# Minibinder mutations against a SocA-like Panacea domain

The target was the antitoxin SocA-like Panacea domain-containing protein from Spirochaetota.

Target sequence: MYSALTIANKIIELSQNEGRVITHLKLQKILYFSQGWYLALTGNPLFSDEIVAFKYGPVIKSIYEIFRIFGSKNITKIAESTEQVENKDNEFINKIWNLYKNHDAISLSNISHIKNGPWDVTNINDIITTDIIQNYFTGKLNAN

Starting binder: MSYRPLTEEEKERALELLWEQGVGPETKEKAREVVRAVKRARNYEELVRELSRILGLDEEKIREVLRELEQ

Co-folded model of the target and the binder:
Amino acid sequence: MYSALTIANKIIELSQNEGRVITHLKLQKILYFSQGWYLALTGNPLFSDEIVAFKYGPVIKSIYEIFRIFGSKNITKIAESTEQVENKDNEFINKIWNLYKNHDAISLSNISHIKNGPWDVTNINDIITTDIIQNYFTGKLNAN
Amino acid sequence: MSYRPLTEEEKERALELLWEQGVGPETKEKAREVVRAVKRARNYEELVRELSRILGLDEEKIREVLRELEQ
Repeated sequence: MYSALTIANKIIELSQNEGRVITHLKLQKILYFSQGWYLALTGNPLFSDEIVAFKYGPVIKSIYEIFRIFGSKNITKIAESTEQVENKDNEFINKIWNLYKNHDAISLSNISHIKNGPWDVTNINDIITTDIIQNYFTGKLNAN
Repeated sequence: MSYRPLTEEEKERALELLWEQGVGPETKEKAREVVRAVKRARNYEELVRELSRILGLDEEKIREVLRELEQ
């Protein structure tokens, strides 16, 4: 289980390798979906950081606080990460990036607002529990 | 006067500005309305009008939040 910053830096690196600029909003959504799918596929969280039900959708609070300091327009590497990511998890992150890279952040936000989904059932400013997230994404996986 | 189209980047930036400045709805239903309005807006003037209606704020306040996007 990694920090969300380690995973965020991997996603930013993938965007840079393709010459893409990633916004803070899009990064937040890809992190949320990464956690959800990893929970569904493995039963364990990808990262330890809290996801909170913000007014406009799920937000990884630790990443939000970091970007408040640095501003959203300049999201190239936040800080060098020395945490090593295992090969299987790098493969997972790459698959998540490829799945979402062409979706706009507003469409991803809209998806995260689904009725009875994790954000919808969590009071604003409360932590969206890993159990709620896992149950939702496991259901999505089985319906495919 | 013209109704210049919004780019997808401008739409994303609009939502980020609302988010960063804490300009938000009291309910999840209004939050859904805001996101849908941002996605559907054809131009800046339509966006300001719809956000004013949904959030119950004067258009001038919405323009202040979104000033970066004005031309």

All structures and effects described here were predicted by computer, not measured.

## p.Glu12Asn and p.Trp19Phe

In the binder's first helix, Glu12 hydrogen-bonded to target Thr23 and Ala105, while Trp19 lay against target Leu25, Gln28, Phe54, Val59 and Tyr64.

The mutant showed a large predicted gain over the starting design and became the reference. Asn12 hydrogen-bonded to target Asp104 and the Ala105 and Ile106 backbone. Phe19 kept tryptophan's partners and added target His24. Removing a negative charge near Asp104 may have helped, as may a smaller ring in a largely hydrophobic pocket, but neither mutation was tested alone.

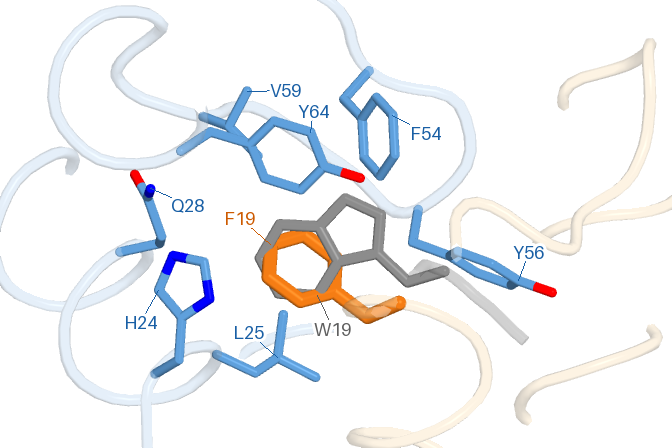
Binder p.Trp19Phe, with the old side chain gray, the new one orange and target residues, including His24, Phe54 and Tyr64, blue. Each close-up shows one of several predicted models, with close polar atoms joined by dashes; a bond that most other predictions lack is treated as absent in the text.

## p.Glu16Asp, p.Leu18Met and p.Lys28Tyr

Binder Glu16 hydrogen-bonded to target Thr23 and the Leu25 backbone, and Leu18 rested on target Tyr56. Lys28, in the second helix, hydrogen-bonded to the backbone of target Asp120 and Thr122.

Predicted binding was much weaker, and the reference stood. The model found no reliable placement for this binder. Aspartate may have been too short, and tyrosine lacks lysine's charged amine for engaging backbone carbonyls.

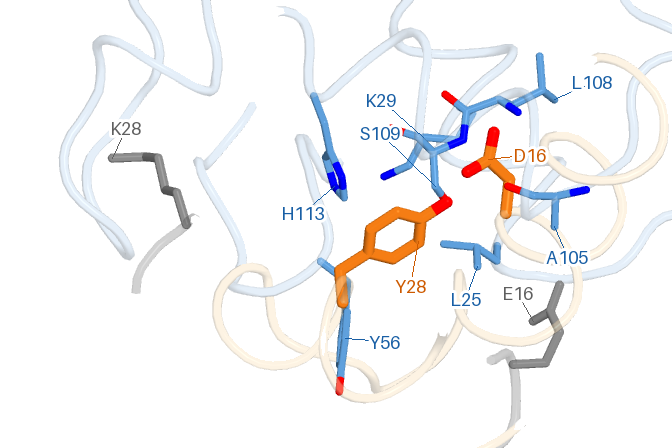
Binder p.Lys28Tyr and p.Glu16Asp, overlaid on the earlier pose, with target Leu25, Tyr56 and His113.

## p.Ala31Gly and p.Lys61Arg

Ala31, in the binder's second helix, touched target Trp119. Lys61, in the fourth, had no consistent partner.

The pair was predicted to be deleterious and was dropped. Gly31 only grazed target Lys55, Tyr56 and His113, and Arg61 also lacked a steady partner. The Trp119 contact disappeared, though that did not establish the cause.

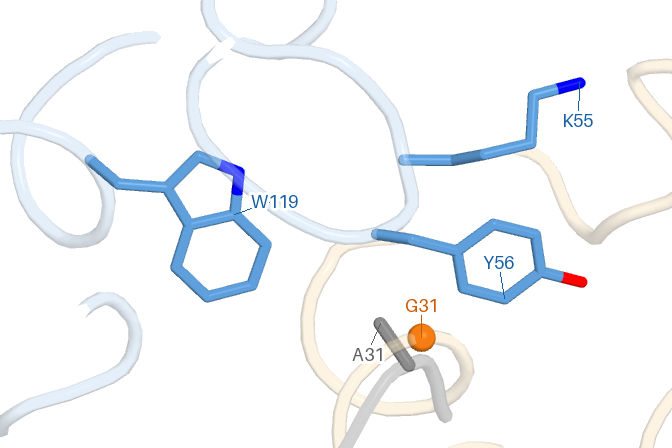
Binder p.Ala31Gly with target Lys55, Tyr56 and Trp119.

## p.Glu20Asp and p.Lys28Glu

Glu20, in the binder's first helix, only brushed target His24, Tyr64 and Ser72. Lys28 lay along target Trp119, Asp120 and Ile124, hydrogen-bonding to nearby backbone.

By the model, this mutant was less likely to bind, so it was set aside. Asp20 gained hydrogen bonds to target His24, Tyr64, Arg68 and Gly71, but Glu28 lost lysine's. Placing a negative charge near backbone carbonyls and target Asp120 probably outweighed the additions.

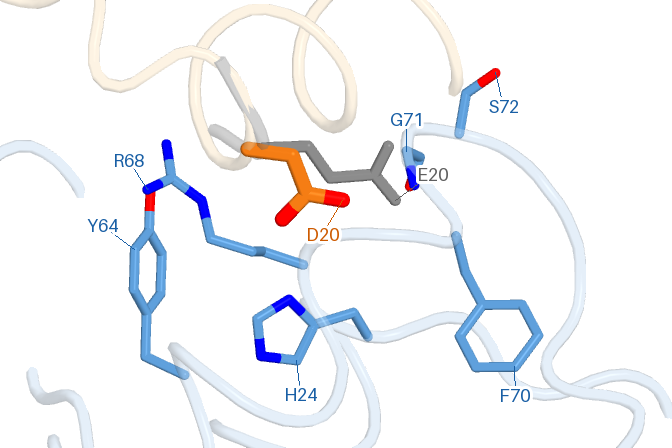
Binder p.Glu20Asp with target His24, Tyr64, Arg68 and Gly71.

## p.Glu16Leu, p.Leu18Met and p.Phe19Leu

Binder Glu16 bonded to target Thr23 and Leu25, Leu18 touched target Tyr56, and Phe19 occupied the pocket lined by target Phe54 and Tyr64.

A large predicted loss left the reference unchanged. No dependable pose emerged. Leucine could supply neither glutamate's hydrogen bonds nor phenylalanine's flat ring, so either loss might have mattered.

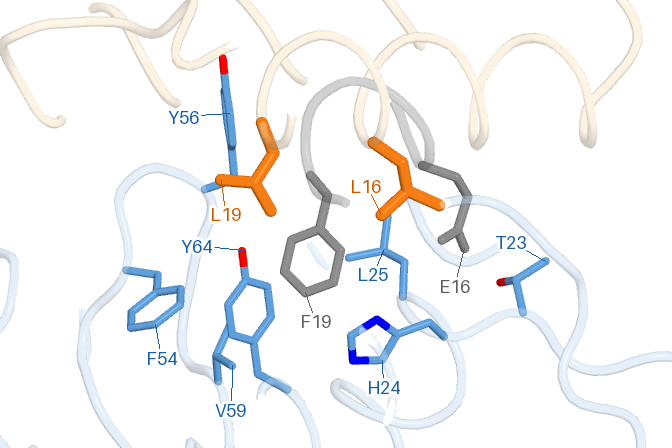
Binder p.Phe19Leu and p.Glu16Leu with target Thr23, Leu25, Phe54 and Tyr64.

## p.Glu16Lys, p.Glu20Ser and p.Val35Ile

Binder Glu16 accepted a hydrogen bond from the target's Leu25 backbone. Glu20 lay loosely near target His24, and second-helix Val35 near target Ile106, Asn110 and His113.

The combination was predicted to be strongly deleterious and was discarded. Ser20 touched target Gly71 and Ile35 reached target His113. Lys16 stayed beside target Thr23 and Leu25 without hydrogen-bonding, suggesting that this site needed an acceptor, which lysine's side chain lacks.

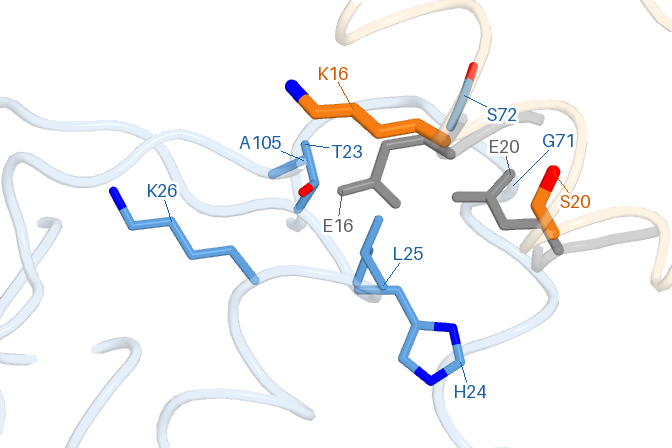
Binder p.Glu16Lys and p.Glu20Ser with target Thr23, Leu25 and Gly71.

## p.Leu18Asn, p.Gly22Ser and p.Lys28Leu

Binder Leu18 leaned on target Tyr56, and Gly22, in the following loop, hydrogen-bonded through its backbone to target Lys55. Lys28 engaged the target backbone around Asp120.

The model rated this mutant far less likely to bind, and it went no further. Its placement was uncertain. Lost hydrophobic contact, a less flexible loop and the missing amine were all possible causes.

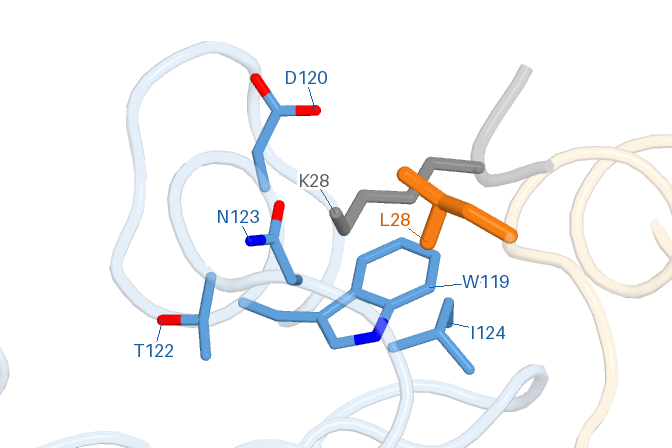
Binder p.Lys28Leu with target Trp119, Asp120 and Thr122.

## p.Glu16Arg, p.Arg32Ile and p.Lys39Gln

Binder Glu16 bonded to target Thr23 and Leu25. In the second helix, Arg32 formed a salt bridge with target Asp120 and a hydrogen bond to the His113 backbone, while Lys39 touched target Ile106.

Predicted binding weakened sharply, and the reference was retained. Arg16 merely touched target Thr23, Ile32 lay against target His113 and Trp119, and Gln39 kept the Ile106 contact. Packing apparently could not replace the polar bonds lost at positions 16 and 32.

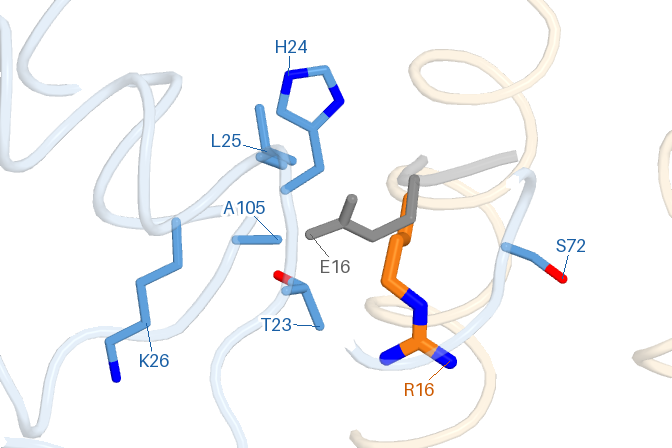
Binder p.Glu16Arg with target Thr23, Leu25 and Lys26.

## p.Lys28Met and p.Val38Trp

Binder Lys28 bonded to target Asp120 and Thr122, while Val38, further along the second helix, scarcely reached target Ile106.

The result was a large predicted loss, so neither mutation was kept. The model could not settle on a pose. Methionine resembles lysine in shape but lacks its amine, and the bulky tryptophan may also have crowded the interface.

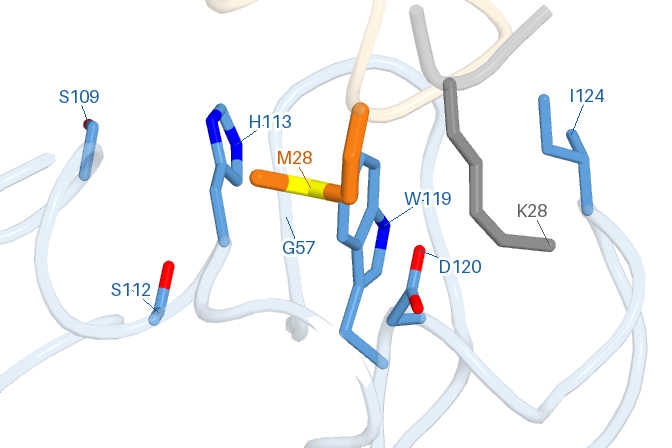
Binder p.Lys28Met, overlaid on the earlier pose, with target His113, Trp119 and Asp120.

## p.Leu18Tyr, p.Glu20Gly and p.Arg32Asn

Binder Leu18 contacted target Tyr56, Glu20 skimmed target His24, and Arg32 linked target His113 and Asp120.

This mutant was much less likely to bind, by the model, and was dropped. Tyr18 still met Tyr56, Gly20 made little contact, and Asn32 hydrogen-bonded to His113 without the salt bridge. Binder Phe19 also lost target Phe54 and Val59, so the damage may have extended beyond the mutated sites.

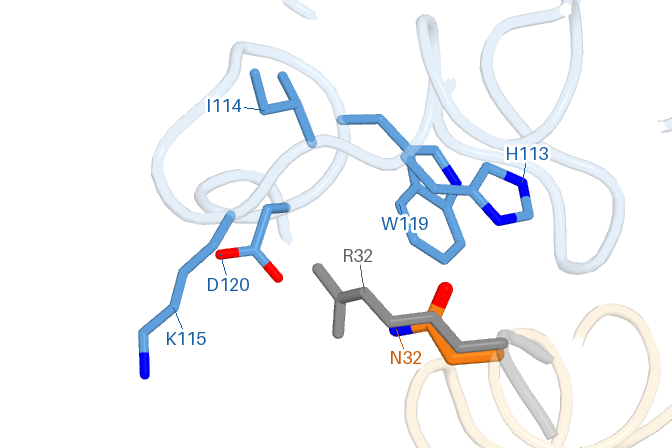
Binder p.Arg32Asn with target His113, Lys115 and Asp120.

## p.Phe19Met and p.Gly24Met

Binder Phe19 sat in its pocket, and loop residue Gly24 lightly touched target Lys55 and Tyr56.

Predicted binding was far weaker, leaving the reference in place. Met19 touched target Phe54, Lys55 and Tyr56 but lost His24, Leu25, Gln28, Val59 and Tyr64. Met24 rested on Lys55, and binder Asn12 lost its bonds to target Asp104 and Ala105. The first helix seems to have shifted without its aromatic anchor, although Met24 could have contributed.

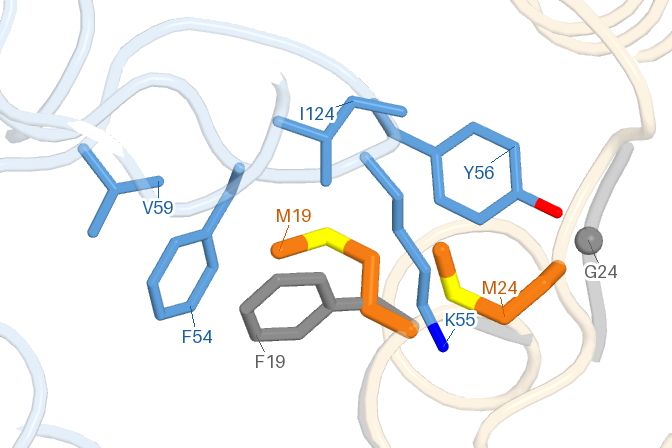
Binder p.Phe19Met and p.Gly24Met, with the old binder overlaid on the new pose, beside target Phe54, Lys55 and Tyr56.

## p.Leu18Gln and p.Ala31Val

Binder Leu18 and Ala31 each touched a target ring, Tyr56 and Trp119 respectively.

These mutations were predicted to be highly deleterious and were not carried forward. No trustworthy pose remained. Polar glutamine may have suited Tyr56 poorly, or branched valine may have needed too much room.

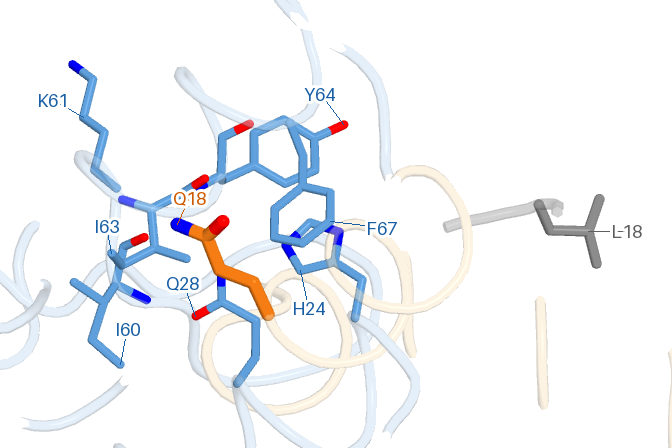
Binder p.Leu18Gln, overlaid on the earlier pose, with target His24, Gln28 and Tyr64.

## p.Glu20Thr, p.Lys30Gly and p.Val35Ile

Binder Glu20 made only glancing contact around target His24, as did Val35 around target Ile106. Lys30, in the second helix, had no stable partner.

The model found this mutant more likely to bind, and it became the reference. Thr20 nestled against target His24, Arg68 and Gly71, its backbone hydrogen-bonding to target Tyr64 and Arg68. Gly30 and Ile35 made little or no contact. A compact residue at position 20 plausibly let the helix sit closer, as Asp20 had also suggested, but its effect was not isolated.

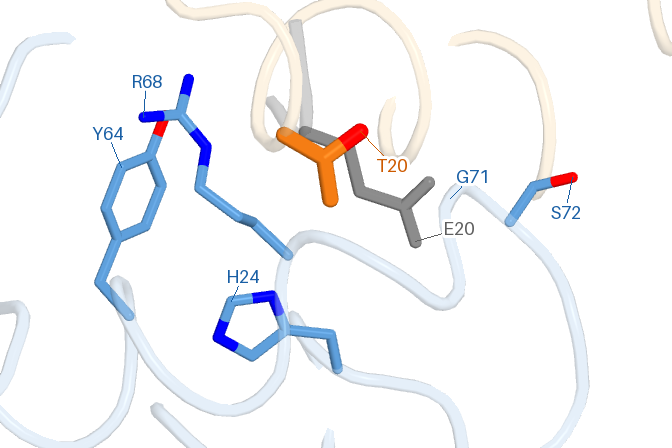
Binder p.Glu20Thr with target His24, Tyr64, Arg68 and Gly71.

## p.Met1Asn, p.Ala31Gly and p.Lys39Glu

The binder's terminal Met1 had no regular partner, Ala31 touched target Trp119, and Lys39 now only skirted target Ile106 and Asn110.

The set was predicted to be beneficial and became the reference. Glu39 packed against Ile106 and hydrogen-bonded to Asn110, a possible source of the gain. Asn1 remained unengaged, and Gly31 gave up Trp119, which binder Arg32 now touched. Because p.Ala31Gly had also appeared in a predicted loss, its effect may have depended on the accompanying mutations.

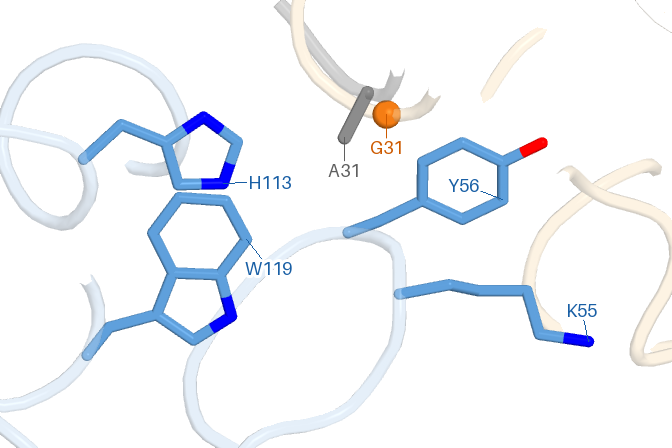
Binder p.Ala31Gly with target Lys55, Tyr56, His113 and Trp119.

## p.Arg13Lys and p.Gly24Arg

Arg13, in the binder's first helix, hydrogen-bonded to target Ser72. Gly24 lay lightly against target Lys55 and Tyr56.

Predicted binding was weaker, and the reference held. Lys13 touched Ser72 without the hydrogen bond. Arg24 reached target Phe54, Lys55 and Tyr56, but brought a positive charge beside Lys55, and binder Thr20 lost target Arg68. Repulsion, added bulk or the missing bond could have been responsible.

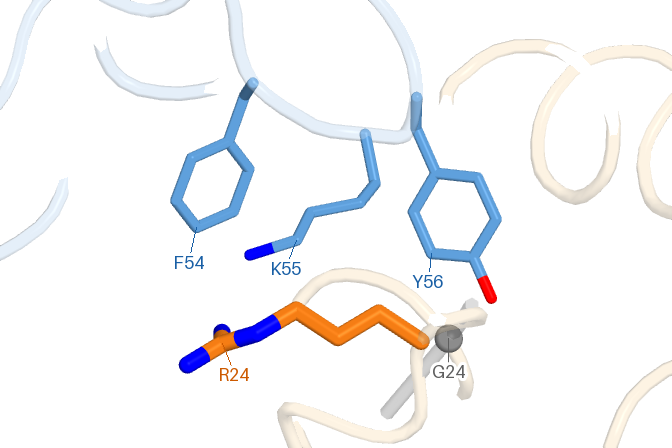
Binder p.Gly24Arg with target Phe54, Lys55 and Tyr56.

## p.Glu16Phe, p.Gly24Gln and p.Lys28Met

Binder Glu16 bonded to target Thr23 and Leu25, Gly24 bordered target Lys55, and Lys28 bonded to the backbone of target Trp119, Asp120 and Thr122.

The predicted loss was large, and the mutant was discarded. The model gave no convincing pose, perhaps because hydrophobic side chains had replaced both polar anchors.

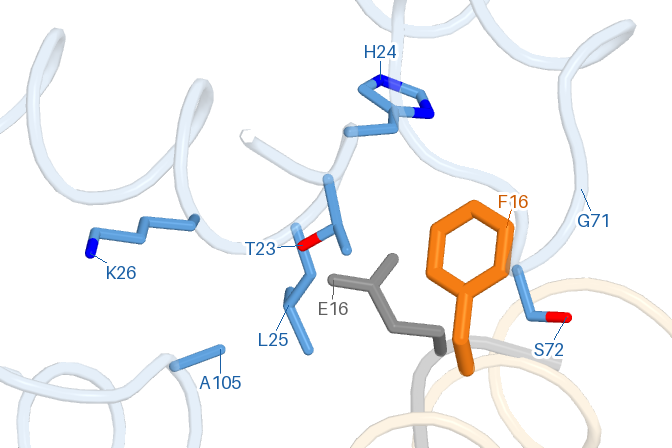
Binder p.Glu16Phe with target Thr23, Leu25 and Ser72.

## What the predictions favored

The best design carried p.Met1Asn, p.Glu12Asn, p.Trp19Phe, p.Glu20Thr, p.Lys30Gly, p.Ala31Gly, p.Val35Ile and p.Lys39Glu. By the model, it was far more likely to bind than the starting design, and its interface was predicted with confidence.

Final binder: NSYRPLTEEEKNRALELLFTQGVGPETKEGGREVIRAVERARNYEELVRELSRILGLDEEKIREVLRELEQ

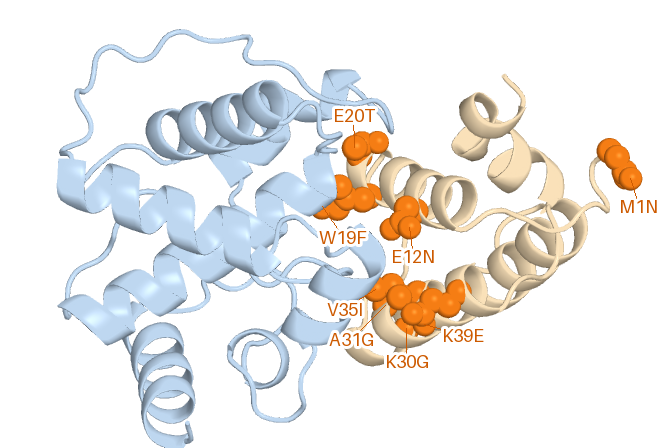
The final complex, with the target pale blue, the binder pale orange and side chains differing from the start as orange spheres.

Mutations always came in groups, so preferences at single positions were inferred. On the binder's first helix, the predictions favored an aromatic Phe19 in the pocket around target Leu25, Phe54 and Tyr64, with hydrophobic Leu18 against target Tyr56. They also favored neutral, polar Asn12 beside target Asp104, the long acceptor Glu16 at target Thr23 and Leu25, and compact Thr20 near target Arg68.

On the second helix, they favored positive Lys28 and Arg32 facing target Asp120 and nearby backbone carbonyls, and possibly Glu39 at target Asn110.

Every mutant that replaced binder Glu16, Leu18, Lys28 or Arg32 was a predicted loss, as was each that put a nonaromatic residue at position 19 or a large one at Gly24. Above all, the predictions argued against trading the charged anchors' hydrogen bonds for extra packing.